# Mutating a nanobody against a transmembrane secretion effector

The nanobody covers a surface of helices, loops and a little strand on a Paenibacillus transmembrane secretion effector, possibly a single domain of that protein. Aromatic and aliphatic side chains lie there beside acidic ones.

Target: MSRIIFVEYRIDPAQREKYLRLIQAKLASYSNVVLYEGTDQPNVFVEQYMGTTPEDYVTMKRIRLNEESDWDEVTDCIPGGRTKLHIWEFESK

Starting nanobody: QVQLVESGGGLVQAGGSLRLSCAASGSTSTITQMGWYRQAPGKQRELVAAINILSIINYADSVKGRFTLSRDNAKNTVYLQMNSLKPEDTAVYYCNVKRRYDYWGQGTQVTVSS

Folding the sequences together gives this model.
């Protein structure tokens, strides 16, 4: 059984260059992530983490949806803030 | 607010081993990375080893296979086991924790004699 985590949001177009610099630096330490942008939805991004555990999902939600962390600089690029950042876990069937 | 307590540095002969520890306290629930950097005289501070929120550990190429980072989540503590030490590992080693800001320990000297 394998699991993935999806993190999905829209980026303010005015902050796109800043966002891309920030997210690339953040994701550099993750060997299990791919960043996607919508082909028909500019500035909609998905972080796809592969081979994750249920504990990883709990942790990702805590960090990305809760109190202040160094991920806030990414969230600050999202119009509407963290309430517009969506996180889901999926498992293989 | 994060407080860091480092220990474990010292003088060791080449081929020897040392173990560093760094315990974090305070506002630790949103720590996103813990690990170690080092700075040798005349050089820039460089990553040695760090563990992120998905428990992925990244090592500098120069230490792979010789150094092992581990974490005790219950104690918010990371350990750096340094084996097969070389004179070029001589540096000040700094604990680093990322939360809202980077937090740095005071630094501990590691000196490897030939």
């Amino acid at each position: 059984m394998s699991r993935i985590i999806f993190v999905e949001y829209r980026i303010d177009p005015a902050q796109r260059e800043k966002y891309l610099r920030l997210i690339q630096a953040k994701l550099a330490s993750y060997s299990n992530v791919v960043l996607y942008e919508g082909t028909d939805q500019p500035n909609v991004f998905v972080e796809q983490y592969m081979g994750t555990t249920p504990e990883d999902y709990v942790t990702m939600k805590r960090i990305r949806l809760n109190e202040e962390s160094d991920w806030d600089e990414v969230t600050d690029c999202i119009p509407g803030g963290r309430t517009k950042l969506h996180i889901w876990e999926f498992e293989s069937k | 607010q994060v407080q860091l307590v480092e220990s474990g540095g010292g003088l060791v002969q080449a081929g020897g081993s040392l173990r560093l520890s760094c315990a974090a306290s305070g506002s630790t629930s949103t720590i996103t990375q813990m690990g170690w950097y080092r700075q040798a005289p005349g050089k820039q501070r460089e990553l040695v080893a760090a563990i992120n929120i998905l428990s992925i550990i990244n090592y500098a190429d120069s230490v792979k296979g010789r150094f092992t980072l581990s974490r005790d989540n219950a104690k918010n503590t990371v350990y750096l086991q340094m084996n097969s030490l070389k004179p070029e590992d001589t540096a000040v080693y700094y604990c680093n924790v990322k939360r809202r800001y980077d937090y740095w320990g005071q630094g501990t000297q590691v000196t490897v004699s030939s």

All structures and binding effects here are computed, not measured. Numbering is sequential along each chain rather than by an antibody scheme, and residues belong to the nanobody unless marked as the target's. Each candidate is built on and compared with the parent sequence, the best design so far.

## Candidate 1: T32A+N52D

The nanobody bearing T32A+N52D is predicted to underperform the parent sequence by far. In the parent, T32 in CDR1 hydrogen-bonds to target D70, and N52 in CDR2 to target S29. Alanine removes a hydroxyl and aspartate an amide donor. No reliable pose emerges, and this pairing cannot separate the two effects.

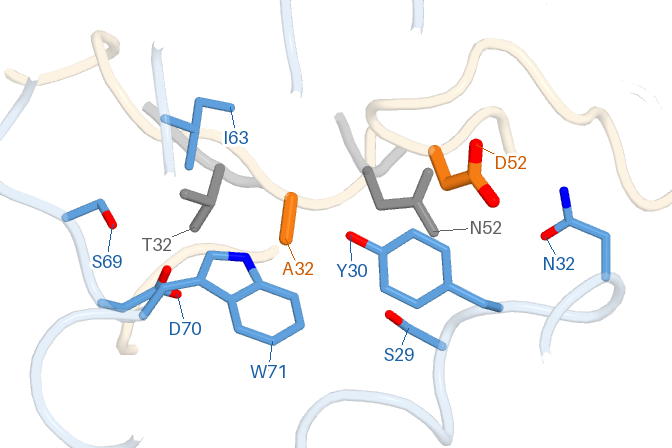
T32A+N52D near target S29, Y30 and D70, with old side chains gray, new ones orange and target residues blue. These views use one predicted model apiece and draw its polar contacts as dashes; the text counts only contacts that most of the models share.

## Candidate 2: T32S+L54D

Predicted engagement of the target wanes sharply with T32S+L54D. Serine keeps the hydroxyl but drops a methyl group near target I63 and W71. L54 in CDR2 nestles among target Y30, Y49, D56 and M60, where aspartate would put charge into a largely hydrophobic patch, beside another acid. The placement becomes uncertain.

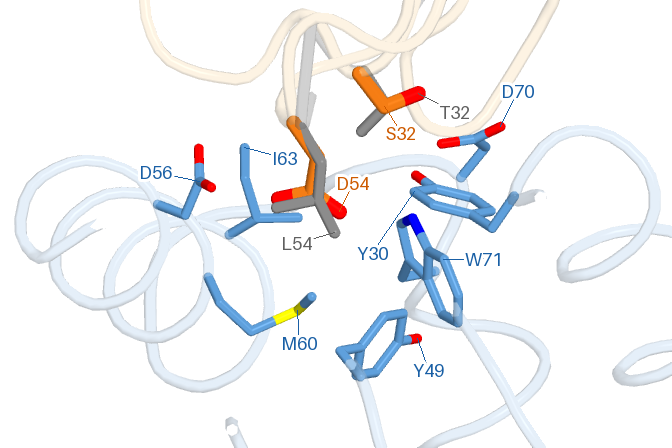
T32S+L54D overlaid on the parent complex, near target Y30, Y49, D56 and D70.

## Candidate 3: I31A+L54P

Given I31A+L54P, the variant is expected to fall far short of the parent sequence, and it finds no convincing pose. I31 in CDR1 only grazes target I63. Proline at 54 gives up leucine's reach and constrains the backbone, making it the likelier cause.

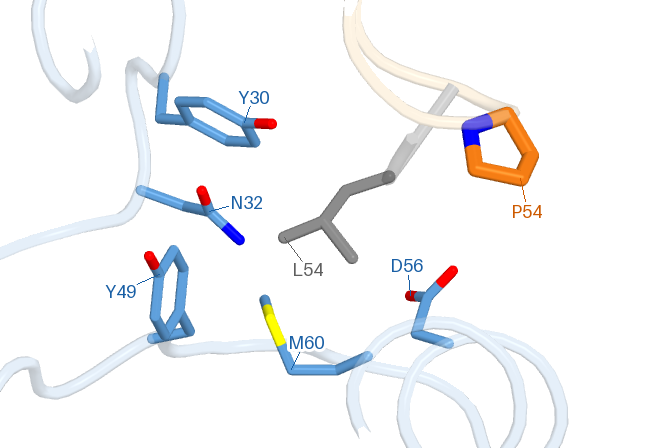
L54P overlaid on the parent complex, near target Y30, Y49 and M60.

## Candidate 4: S29R+R99G

Variant S29R+R99G has higher predicted affinity and becomes the parent sequence. In CDR1, R29 retains serine's backbone hydrogen bond to target R62, leans against that residue despite their like charges, and adds a salt bridge to target E67. G99 in CDR3 preserves the backbone hydrogen bond to target D70. T30 loses contacts with target I63, E67 and the E68 backbone. The salt bridge plausibly helps, but neither mutation is tested alone.

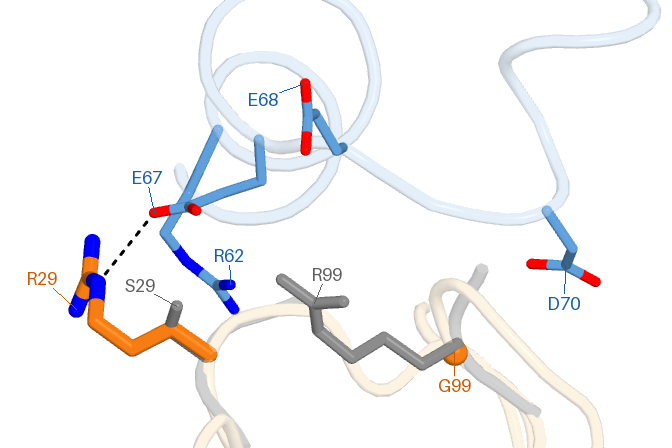
S29R+R99G beside target R62, E67, E68 and D70.

## Candidate 5: N52Y+L54I

Under N52Y+L54I, modelled affinity goes down steeply, leaving no dependable pose. Tyrosine replaces the small amide that bonds to the target S29 backbone, while isoleucine branches closer to the main chain than leucine. Either could spoil the fit around target Y30.

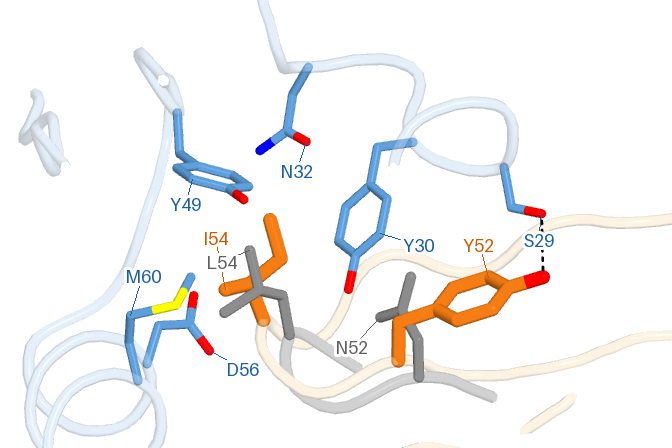
N52Y+L54I near target S29, Y30, Y49 and M60.

## Candidate 6: L54G

The L54G nanobody is predicted to perform far worse than the parent sequence. Glycine removes the whole side chain lying against target Y30, Y49, D56 and M60, and the pose becomes unreliable. This single mutation suggests that filling the patch anchors the complex.

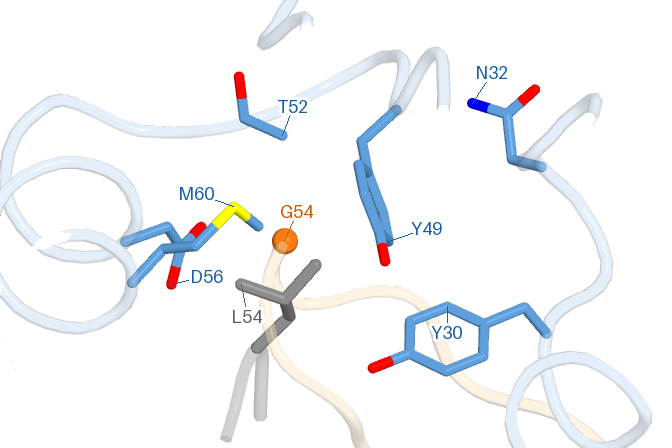
L54G facing target Y30, Y49, D56 and M60.

## Candidate 7: R100K

With R100K, computed engagement persists about unchanged. Lysine at this CDR3 position keeps arginine's close contact and salt bridge with target E68, although T30 loses touch with that glutamate. Either positive side chain seems to serve, and the parent retains R100.

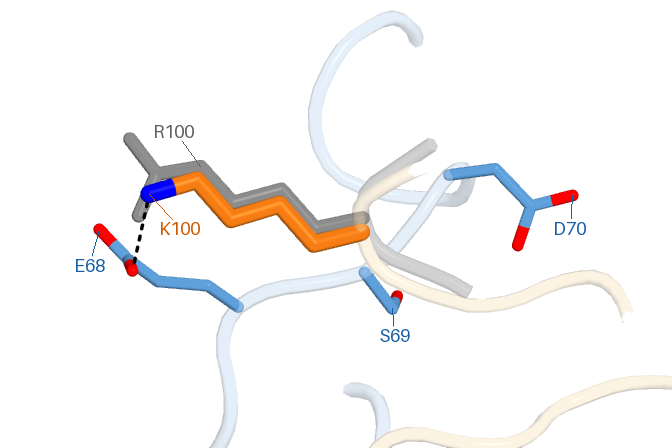
R100K beside target E68, S69 and D70.

## Candidate 8: N58K+G99Y

Given N58K+G99Y, binding is expected to fall well below that of the parent sequence. N58 in CDR2 hydrogen-bonds to the target S29 backbone, whereas lysine makes no lasting contact. Y99 keeps the backbone bond to target D70. Elsewhere, I53 loses target M60 and T30 gains target E67. The missing hydrogen bond may explain part of the drop.

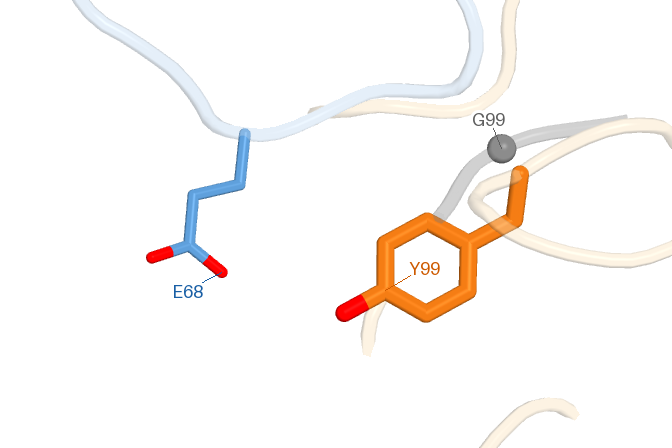
G99Y near target E68.

## Candidate 9: I56E

Variant I56E has much lower predicted affinity. I56 in CDR2 rests against target Y30. With glutamate the nanobody adopts a different pose, in which E56 pairs with target R62 and touches target I63 but approaches the like-charged target E67. A new salt bridge apparently cannot compensate for abandoning the original fit.

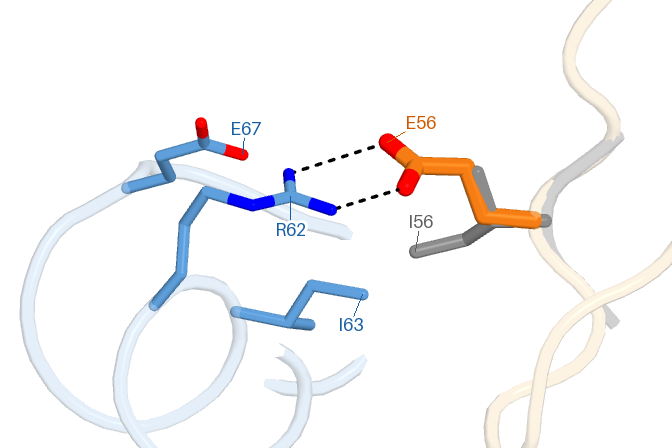
I56E with the two nanobodies overlaid, near target R62, I63 and E67.

## Candidate 10: L54F

Under L54F, predicted affinity holds steady. Phenylalanine keeps leucine's partners and also reaches target I5 and T52, while I53 picks up target T59. The patch seems to accept a larger hydrophobic group without rewarding it, so L54 stays.

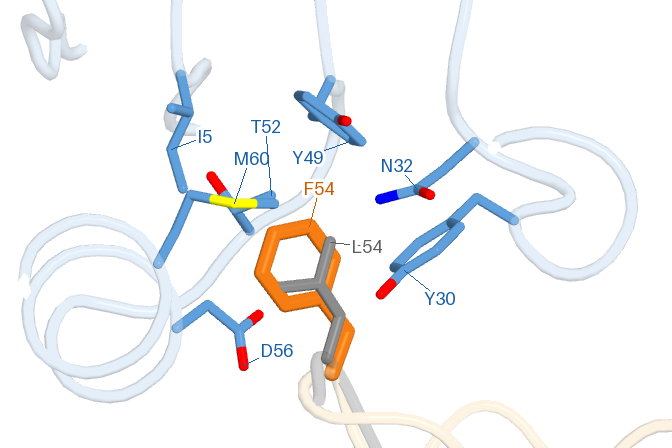
L54F among target I5, Y30, Y49, T52, D56 and M60.

## Candidate 11: N52D

The nanobody bearing N52D alone is predicted to trail the parent sequence by a wide margin, with no trustworthy pose. N52 touches target Y30 and bonds to the target S29 backbone. Aspartate is similar in shape but charged and unable to donate a side-chain hydrogen bond, which probably explains the loss.

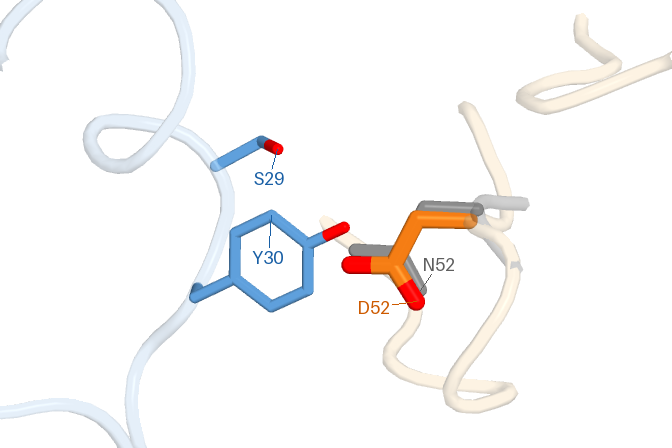
N52D beside target S29 and Y30.

## Candidate 12: K98L

Modelled engagement wanes with K98L. Both lysine and leucine at this CDR3 position only brush target D70, so the contacts do not explain the decline. Losing a positive charge near an acidic loop is one possibility.

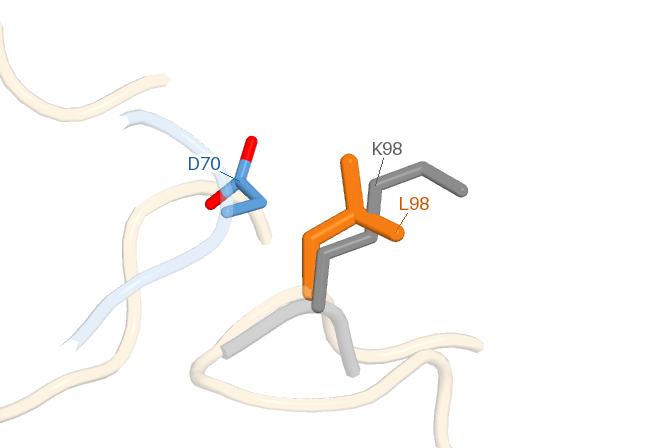
K98L near target D70.

## Candidate 13: N58A

Given N58A, the variant is expected to fall short of the parent sequence. Alanine gives up asparagine's contact and hydrogen bond with target S29, and R29 no longer leans against target R62. Alanine and lysine both lose the S29 bond, which suggests that it contributes.

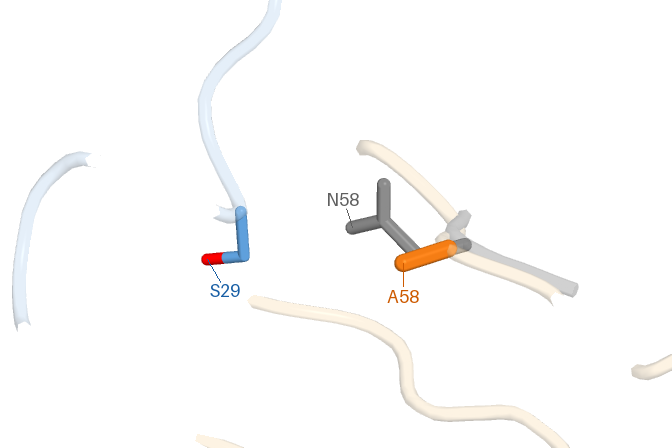
N58A near target S29.

## Candidate 14: R29P+N52D

Variant R29P+N52D has far lower computed affinity and no settled pose. Proline cannot form R29's salt bridge with target E67, and aspartate again removes the amide facing target S29. Because N52D alone already causes a large predicted loss, this says little about proline.

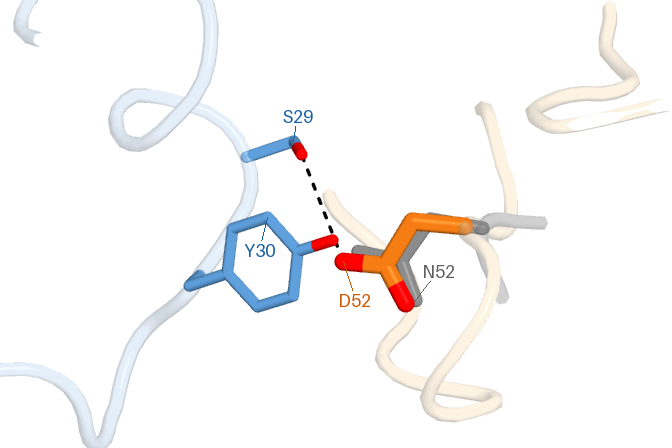
N52D next to target S29 and Y30.

## Candidate 15: I53Y

Under I53Y, expected affinity stays about level. I53 in CDR2 lies against target Y30, M60 and I63, and tyrosine extends that contact to target T59 and W71. The wider reach brings no clear benefit, and the parent sequence is unchanged.

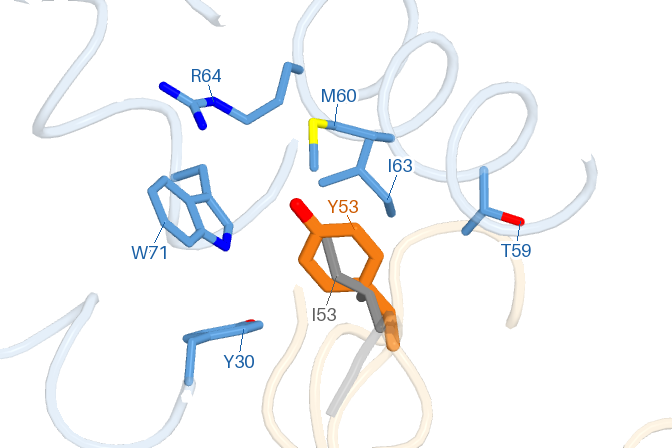
I53Y among target Y30, T59, M60, I63 and W71.

## Candidate 16: T30S

The nanobody bearing T30S is predicted to outperform the parent sequence and takes its place. T30 in CDR1 sits against target E68, while serine only skims target I63, E67, E68 and S69. These lighter contacts do not explain the gain, though dropping the methyl group may let the loop settle more easily.

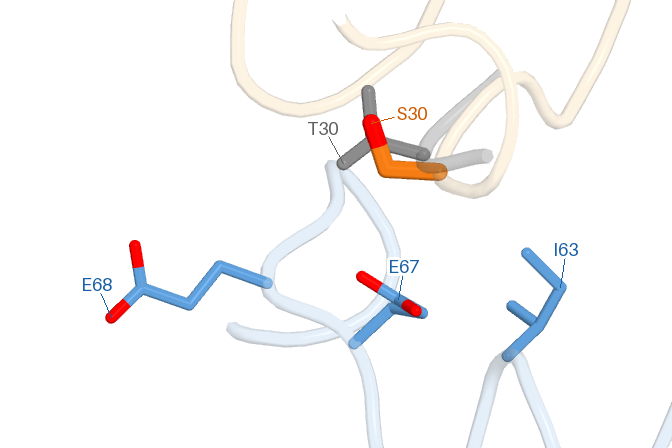
T30S near target I63, E67 and E68.

## Candidate 17: I53M

Predicted engagement intensifies with I53M, which joins the parent sequence. Methionine keeps isoleucine's contacts with target Y30, M60 and I63 and adds target T59 and W71. Tyrosine reaches the same residues without a gain, so the advantage may lie in how a flexible, unbranched chain fits among them.

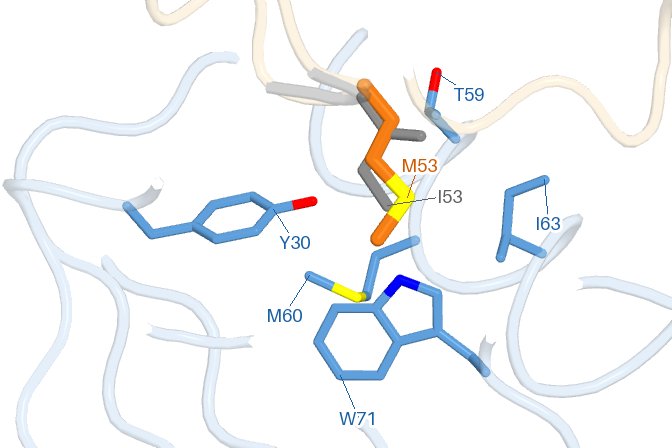
I53M among target Y30, T59, M60, I63 and W71.

## Candidate 18: L54K+I56V

Given L54K+I56V, binding is expected to drop far below that of the parent sequence, and no pose is convincing. Lysine brings charge into leucine's largely hydrophobic patch, even with target D56 nearby. Valine shortens the side chain touching target Y30 and N32. Their separate effects are unknown.

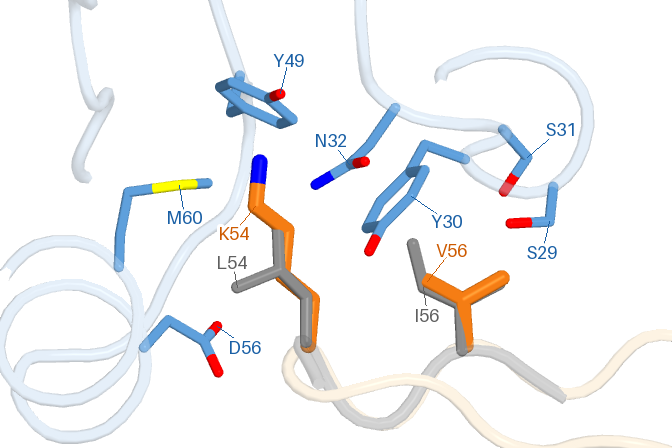
L54K+I56V overlaid on the parent complex, near target Y30, N32, Y49 and D56.

## The resulting nanobody

The best design overall is candidate 17, which carries S29R+T30S+I53M+R99G. It has a confidently modelled interface and is predicted to bind far better than the starting nanobody.

Final nanobody: QVQLVESGGGLVQAGGSLRLSCAASGSTRSITQMGWYRQAPGKQRELVAAINMLSIINYADSVKGRFTLSRDNAKNTVYLQMNSLKPEDTAVYYCNVKGRYDYWGQGTQVTVSS

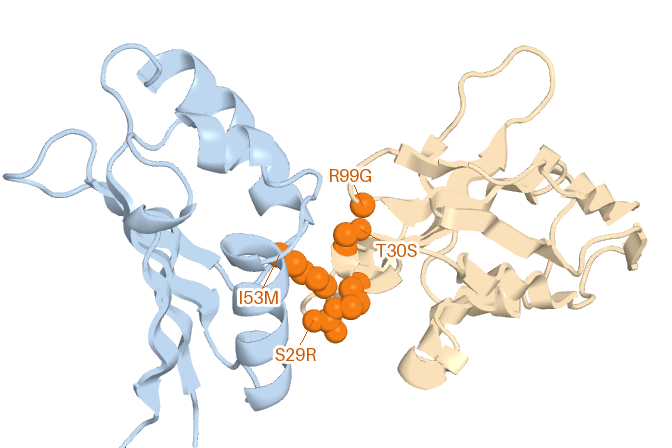
The whole final complex, with the target pale blue, the nanobody pale orange and side chains that differ from the start as orange spheres.

## What this target wants from a binder

The predictions favor a hydrophobic CDR2 around target Y30 and M60: methionine at 53, leucine or phenylalanine at 54, and isoleucine at 56. Beside these, they favor asparagines at 52 and 58, which hydrogen-bond to the target S29 backbone.

Along the target's acidic loop, they favor arginine or lysine at 100 for target E68, lysine over leucine at 98, and serine over threonine at 30. Arginine at 29, bridging to target E67, is favored together with glycine at 99, whose backbone bonds to target D70. T32 also bonds to that aspartate, though its importance is never isolated.

The clearest things to avoid are an acid at 52 or 56 and an empty patch at 54. Charge or proline at 54 also looks unfavorable, but appears only in paired mutations. Extra contacts alone do not ensure higher predicted affinity, as the aromatic rings at 53 and 54 show.